Scientist: The surface this minibinder covers on ENY2, a transcription and mRNA export factor from Strongyloidea, is mostly helical, with hydrophobic patches among lysines and arginines.

The target is: MNGIKTKEDLELEFSSSGEKERAKEVLVARLRKDGWVTEVKAMARRMIKERGVDNVNLEMLYEELKQPARRLVSEEAKKELYLIVRDWVAQRCDVEL

The starting binder is: MAAKKKKEKLSPEEKEIFDKALEIMNNGDLSPEEKDAIRTILIKLLIDAYFGSPKGKKFNEEVVDEIFDEVLKEVFKEEFGEEFEEEEQ

Predicted structure:
Amino acid sequence: MNGIKTKEDLELEFSSSGEKERAKEVLVARLRKDGWVTEVKAMARRMIKERGVDNVNLEMLYEELKQPARRLVSEEAKKELYLIVRDWVAQRCDVEL
Amino acid sequence: MAAKKKKEKLSPEEKEIFDKALEIMNNGDLSPEEKDAIRTILIKLLIDAYFGSPKGKKFNEEVVDEIFDEVLKEVFKEEFGEEFEEEEQ
């Protein structure tokens, strides 16, 4: 059996098939369920309080919230995404026998 | 470039409310508690404007993309048998 797909082939198919976008939507929904959005907003509220409402603009929020927001993503959200991607890959790679 | 002022600015109505509330907070005879209440309203306005704007959506998308790349890398590592090797097994 010589039709084993390469990693690059699978990444391209994952993107072009629409599965990547579907998986991202699942992650976003899980983050919302976990309260991630609420916690990011709480960090923004704290920053605005510390700086003063008249000293903060939307660009500052964007730049300064990015790394803290990444640290707030739960392991459960990452695990859910992992299983979706793993199952898709396994169907394309190992069961192709 | 004008539109480059970005859609993430407060709307005209939001800006008018914001500016009036700031004026009241700075120039009014308000107790500390009253100033704090106005400040809380202004903070909520900024947060709602940010996360409801295209810039707030871009922020969420970038965090999602970074997490997604992290997870995808882990899946491919496990399914293809650790093609990277950290330090020589």

How do they meet?

Colleague: Binder helix 3 lies against the target from Val40 to Tyr62, while the long helix 4 reaches target residues including Phe14, Trp36, Arg70 and Val89. All structures and outcomes here are computed predictions, plausible but untested by measurement.

Scientist: The first round is F18Y+E66Q+E70Q. Binder Phe18 touches target Val53, Glu66 pairs with target Lys66 and Arg70, and Glu70 with target Lys78. What happens?

Colleague: Predicted affinity falls, so the start remains the running best. Gln66 still rests on target Arg70, but Tyr18 and Gln70 only graze the target, and the salt bridges at both former glutamates vanish. Losing two acids beside a basic patch may contribute, though no single change can be blamed.

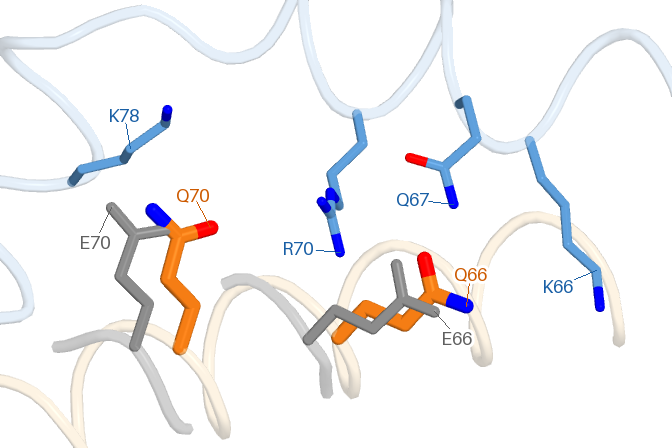
E66Q+E70Q, with old side chains gray, new ones orange, and target residues including Lys66, Arg70 and Lys78 blue. Only one of the repeated predictions is pictured each time, with dashes for its possible hydrogen bonds; the description keeps to bonds found in a majority of the models.

Scientist: What about E8F+F51M? Binder Glu8 has no steady partner, and Phe51 sits against target Val40 and Lys41.

Colleague: Predicted affinity falls sharply, and the pair is dropped. No reliable pose emerges, so there are no new contacts to read. Flexible methionine may replace a flat ring poorly, but E8F could also be responsible.

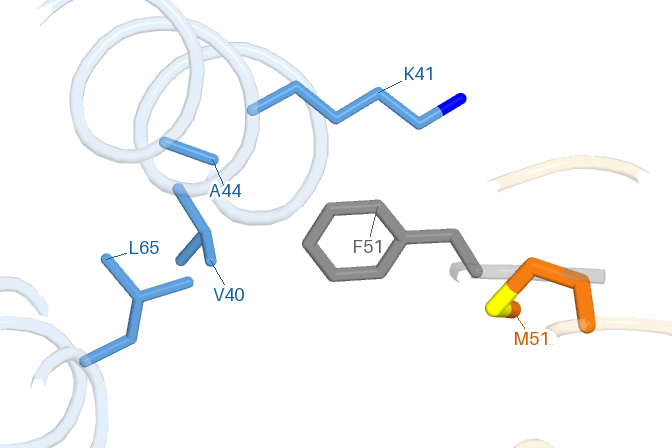
F51M laid onto the earlier pose, near target Val40, Lys41 and Ala44.

Scientist: And L46I+Y50I+V63F? Binder Leu46 touches target Ile48, Tyr50 meets target Leu58, Leu61 and Tyr62, and Val63 meets target Trp36 and Arg70.

Colleague: The trio is predicted to destabilize the complex and is set aside. Again the binder cannot be placed with confidence. Phenylalanine might crowd a site that suits valine, although these changes cannot be judged separately here.

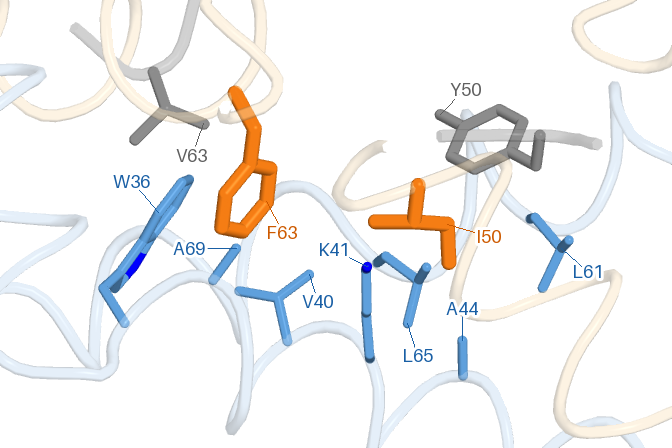
Y50I+V63F laid onto the earlier pose, near target Trp36, Leu61 and Ala69.

Scientist: Next is Y50F+F68R. Binder Tyr50 has those same partners, and Phe68 lies against target Phe14, Lys20, Lys24 and Leu81.

Colleague: Predicted affinity falls, and the start stays. The binder adopts a different pose, with Phe50 on target Glu11 and Arg68 on target Trp36, Lys66 and Ala69. The shift suggests that the pair disfavors the original fit, without showing which change matters.

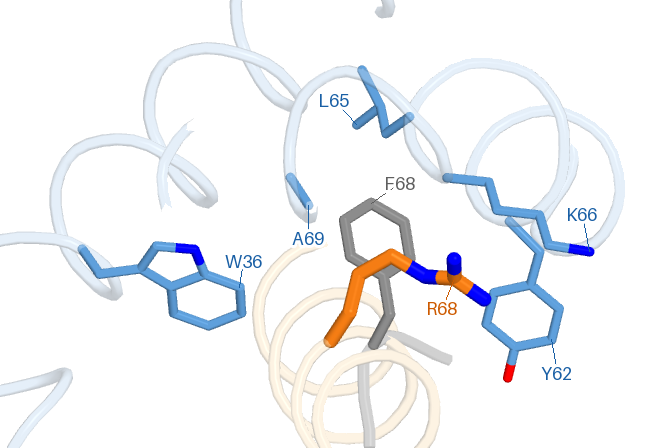
F68R with the old binder laid onto the new pose, near target Trp36, Lys66 and Ala69.

Scientist: What does L46I do alone, where the leucine touches target Ile48?

Colleague: Predicted affinity holds about level, so leucine stays. Ile46 keeps target Ile48 and adds Val53, apparently an even trade between similar hydrophobic side chains. That points toward Y50I, V63F or the combination for the earlier loss.

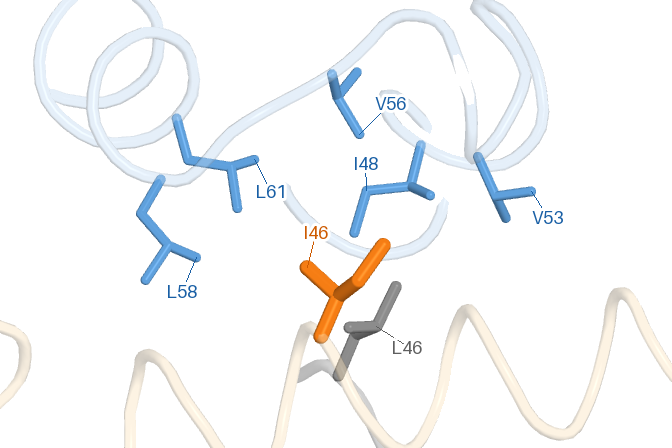
L46I beside target Ile48 and Val53.

Scientist: How does E79F fare? Binder Glu79 rests against target Val89.

Colleague: Predicted affinity rises, making this the running best. Phe79 covers target Arg86, Val89 and Ala90, and binder Phe76 gains target Leu10. A ring probably suits valine, alanine and the carbon stem of arginine better than a carboxylate, which prefers to stay hydrated.

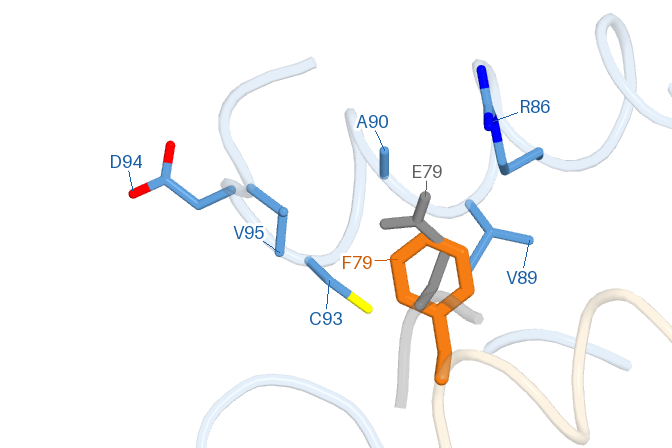
E79F beside target Arg86, Val89 and Ala90.

Scientist: On that background comes K5E+K6L+N60I. Neither binder lysine has a lasting contact, while Asn60 touches target Trp36.

Colleague: Together they are predicted to stabilize the complex, and all three carry forward. Leu6 settles on target Leu58, Glu5 brushes it, and Ile60 stays on target Trp36. Binder Asp36 and Asp48 gain salt bridges to target Lys49 and Lys41, while binder Leu22, Leu42 and Leu46 lose contacts. Better hydrophobic matching is a plausible reason, but the credit belongs to the set.

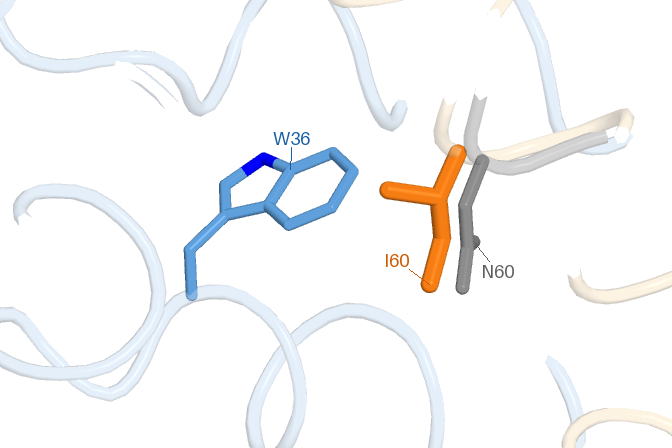
N60I beside target Trp36.

Scientist: What of Y50L+F68K+F76Q? Binder Tyr50 now touches target Leu58; Phe68 touches target Phe14, Lys20, Ala23, Lys24 and Leu81; and Phe76 touches target Lys7, Leu10 and Glu11.

Colleague: Predicted affinity is little changed, and none is kept. Leu50 meets target Leu61 and Tyr62, with a backbone hydrogen bond to the latter. Lys68 retains target Phe14, Lys20 and Lys24, despite the like charge of Lys20, and Gln76 hydrogen-bonds to target Glu11. The new bonds may offset the lost rings.

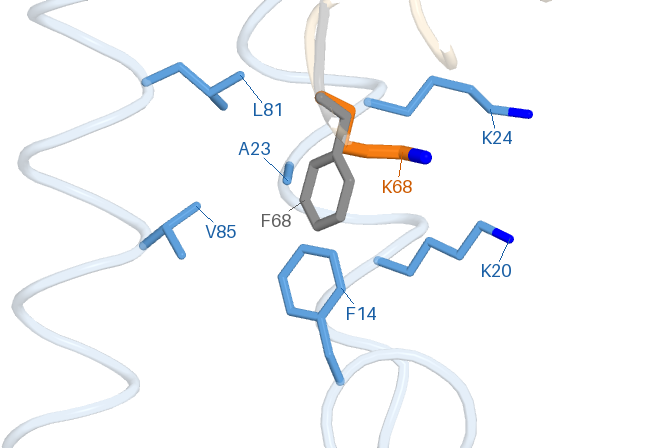
F68K among target Phe14, Lys20, Lys24 and Leu81.

Scientist: And F68W alone, replacing the ring in that same patch around target Phe14?

Colleague: There is no clear shift in predicted affinity, so phenylalanine remains. Trp68 touches target Phe14, Lys20 and Val85 and hydrogen-bonds to Glu11, but gives up target Ala23, Lys24 and Leu81. The larger ring seems only to exchange partners.

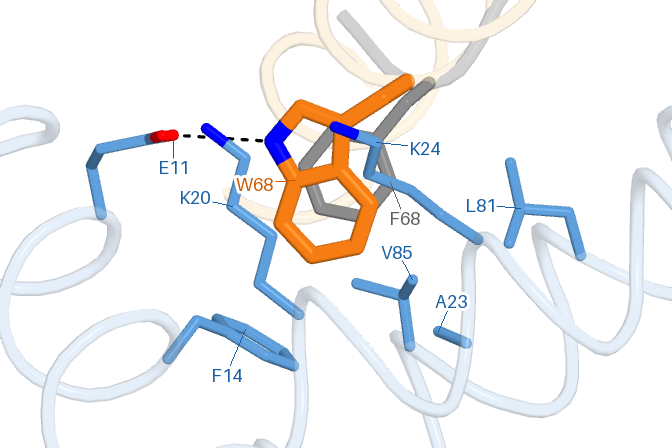
F68W among target Glu11, Phe14, Lys20 and Val85.

Scientist: Then comes E66K+E74D. Binder Glu66 bridges to target Lys66 and Arg70, and Glu74 leans on target Tyr82.

Colleague: The complex is predicted to be about as stable, and the running best stands. Asp74 keeps target Tyr82, while the new lysine lies against target Arg70, positive beside positive, with both salt bridges gone. The contacts don't explain why this is tolerated.

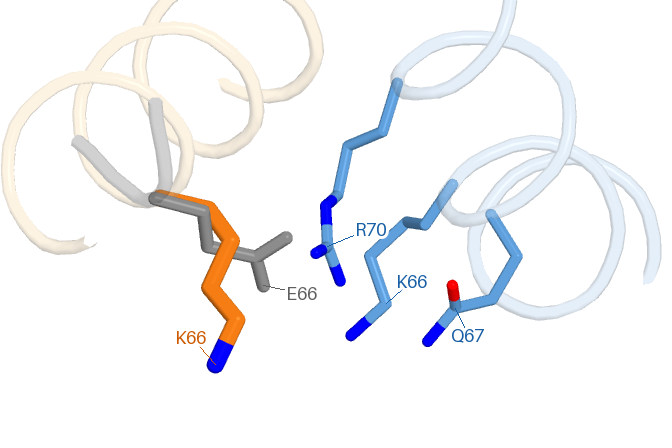
E66K near target Lys66, Gln67 and Arg70.

Scientist: What happens with I41F? Binder Ile41 makes no persistent contact with the target.

Colleague: It is predicted to stabilize the complex and joins the running best. Phe41 has no steady target partner either, so the contacts leave the gain unexplained. An effect on the binder's own packing is only a guess.

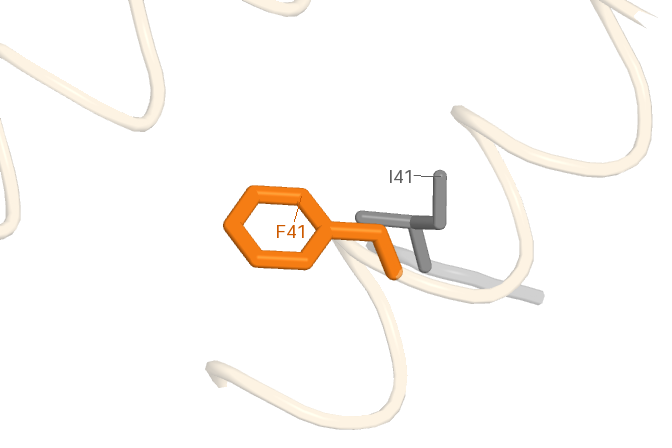
I41F, with no target residue close enough to draw.

Scientist: How about I60V+F76L? Binder Ile60 sits on target Trp36, and Phe76 on target Lys7, Leu10 and Glu11.

Colleague: Predicted affinity hardly moves, and neither change is adopted. Val60 still reaches target Trp36, while Leu76 keeps only target Lys7. Smaller hydrophobic side chains appear adequate in this pairing.

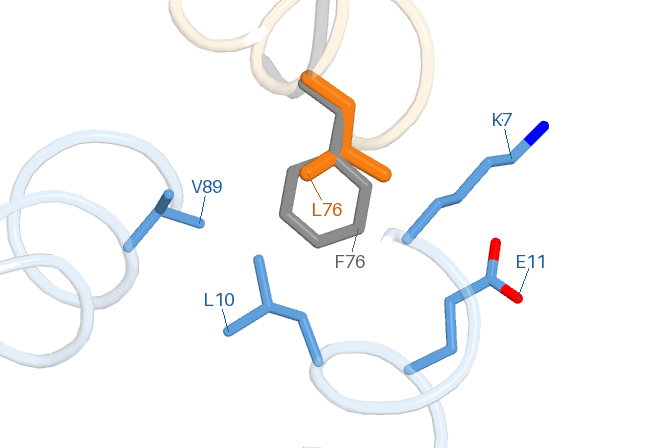
F76L near target Lys7, Leu10 and Glu11.

Scientist: And F76L+F79Y? Binder Phe76 starts with those same partners, and Phe79 with target Arg86, Val89 and Ala90.

Colleague: This leaves predicted affinity about where it is, so both phenylalanines stay. Leu76 touches target Lys7 and Val89, and Tyr79 keeps the old ring's partners while adding target Leu97. The ring is probably what counts at binder position 79, with little added by a hydroxyl.

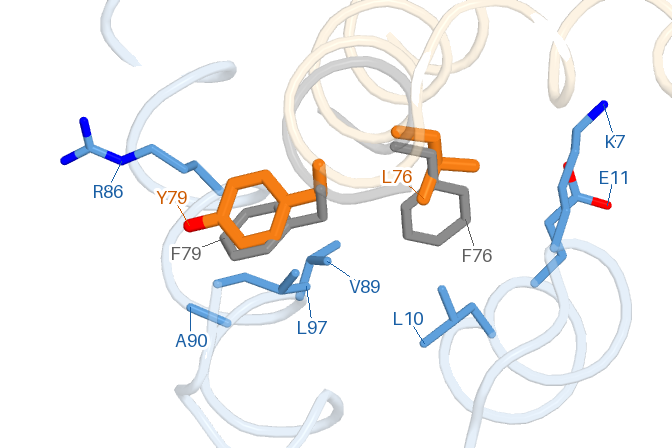
F76L+F79Y near target Lys7, Arg86, Val89 and Leu97.

Scientist: The next round is V64A, at a binder valine touching target Lys24, Leu27 and Val28.

Colleague: Predicted stability is roughly unchanged, and valine is retained. Ala64 only skims those three residues, but binder Ile60 picks up target Val28 and binder Thr40 hydrogen-bonds to target Lys49, which may compensate.

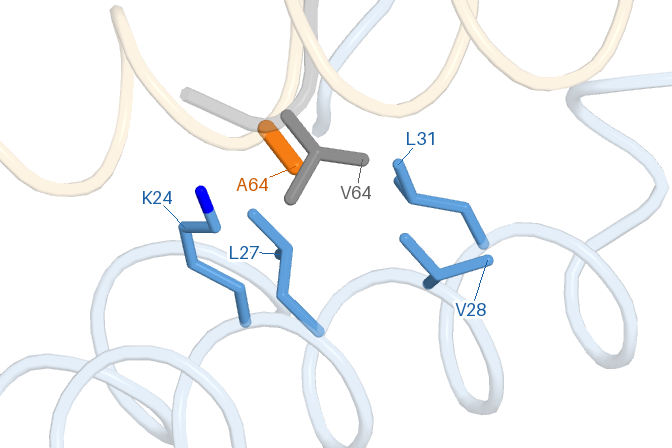
V64A beside target Lys24, Leu27 and Val28.

Scientist: What does I47E do? Binder Ile47 lies against target Lys41, Ala44, Arg45 and Ile48.

Colleague: Predicted affinity stays much the same, and isoleucine remains. Glu47 keeps target Lys41 and Arg45 and forms a salt bridge with the arginine. At a site that is both oily and basic, charge pairing may repay the lost hydrophobic contact.

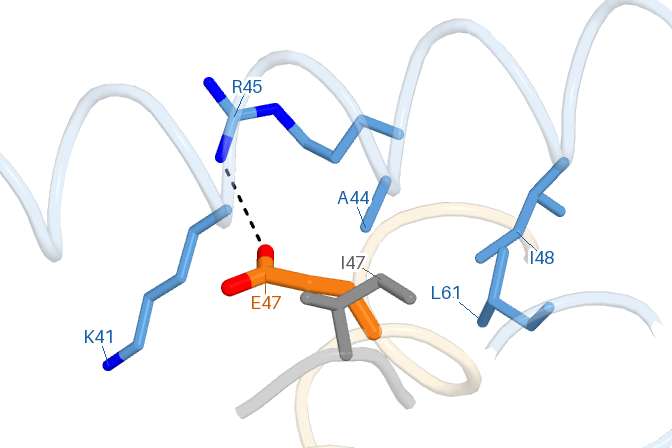
I47E among target Lys41, Ala44, Arg45 and Ile48.

Scientist: What about F76L by itself, replacing the ring on target Lys7, Leu10 and Glu11?

Colleague: It is about neutral for predicted affinity and is not kept. Leu76 touches only target Lys7, suggesting that the ring's other contacts add little.

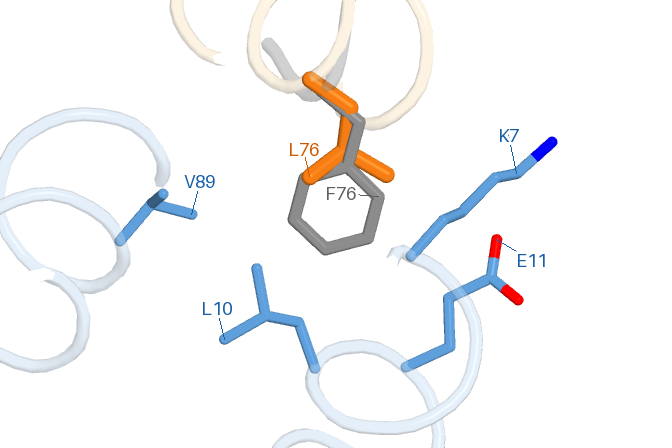
F76L beside target Lys7, Leu10, Glu11 and Val89.

Scientist: Now K9F+E78A. Binder Lys9 just brushes target Leu58, and Glu78 hydrogen-bonds to target Tyr82.

Colleague: Predicted affinity rises, and both enter the running best. Phe9 rests against target Leu58, whereas Ala78 loses the hydrogen bond and scarcely reaches target Tyr82. Binder Phe51 and Val63 also gain target Ala44 and Ala69, respectively. Covering the leucine with a ring may drive the gain, but neither change is tested alone.

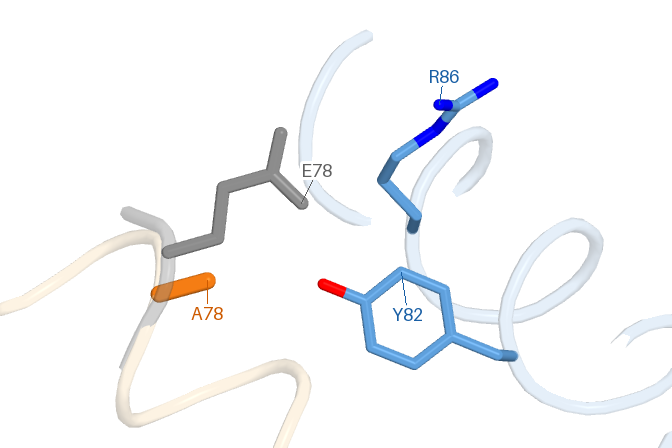
E78A near target Tyr82 and Arg86.

Scientist: And E62K? Binder Glu62 lies on target Tyr62, hydrogen-bonds to it, and forms a salt bridge with target Lys66.

Colleague: The reversal is predicted to destabilize the complex, so glutamate stays. The lysine still touches target Tyr62 but makes neither polar interaction, and binder Glu66 also loses its bridge to target Lys66. The acid probably anchors a small network that lysine, positive and unable to accept a hydrogen bond, cannot sustain.

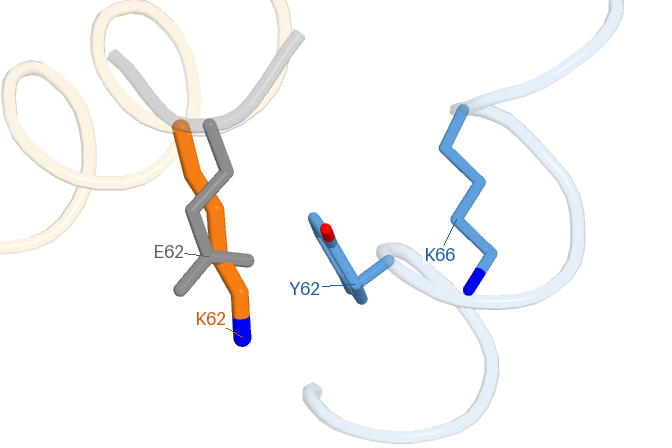
E62K beside target Tyr62 and Lys66.

Scientist: How does F51Y fare, where binder Phe51 touches target Val40, Lys41 and Ala44?

Colleague: Predicted affinity is essentially level, and phenylalanine is kept. Tyr51 has the same partners, so the site seems to accept a hydroxyl without rewarding it.

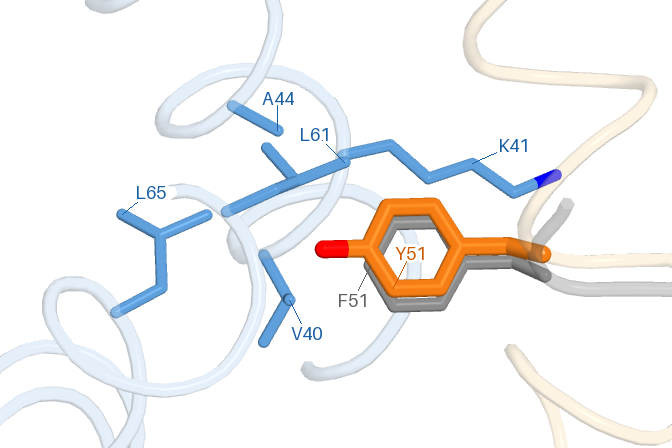
F51Y beside target Val40, Lys41 and Ala44.

Scientist: Which design ranks highest overall?

Colleague: The one carrying K5E+K6L+K9F+I41F+N60I+E78A+E79F. Its predicted affinity is far above that of the start, and its interface is modelled with confidence.

Its sequence is: MAAKELKEFLSPEEKEIFDKALEIMNNGDLSPEEKDAIRTFLIKLLIDAYFGSPKGKKFIEEVVDEIFDEVLKEVFKAFFGEEFEEEEQ

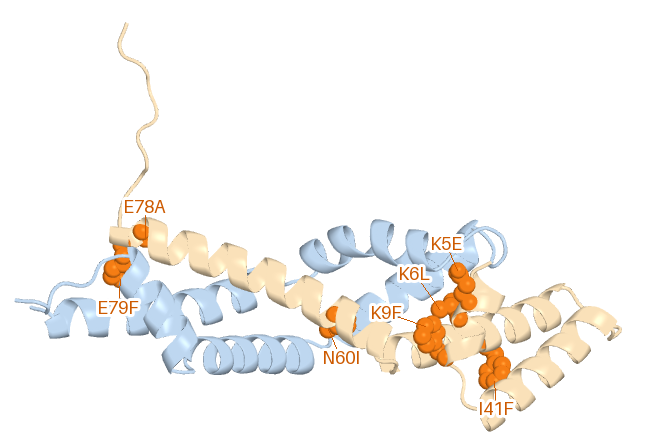
The whole final complex, with the target pale blue, the binder pale orange, and side chains that differ from the start as orange spheres.

Scientist: So what does this target want from a binder?

Colleague: The predictions favor broad hydrophobic coverage supported by well-placed acids. The clearest preferences are an aromatic ring at binder position 79, over target Arg86, Val89 and Ala90, and glutamate at binder position 62, facing target Tyr62 and Lys66. Grouped changes also support hydrophobic side chains at binder positions 6 and 9 against target Leu58, and at 60 against target Trp36. Binder Phe41 is favored without any steady contact.

Elsewhere in the modelled interface, binder position 51 accepts phenylalanine or tyrosine, 68 phenylalanine or tryptophan, 76 phenylalanine or leucine, 64 valine or alanine, and 47 isoleucine or glutamate. The predictions argue against lysine at binder position 62, and against the combinations F18Y+E66Q+E70Q, L46I+Y50I+V63F, Y50F+F68R and, most strongly, E8F+F51M.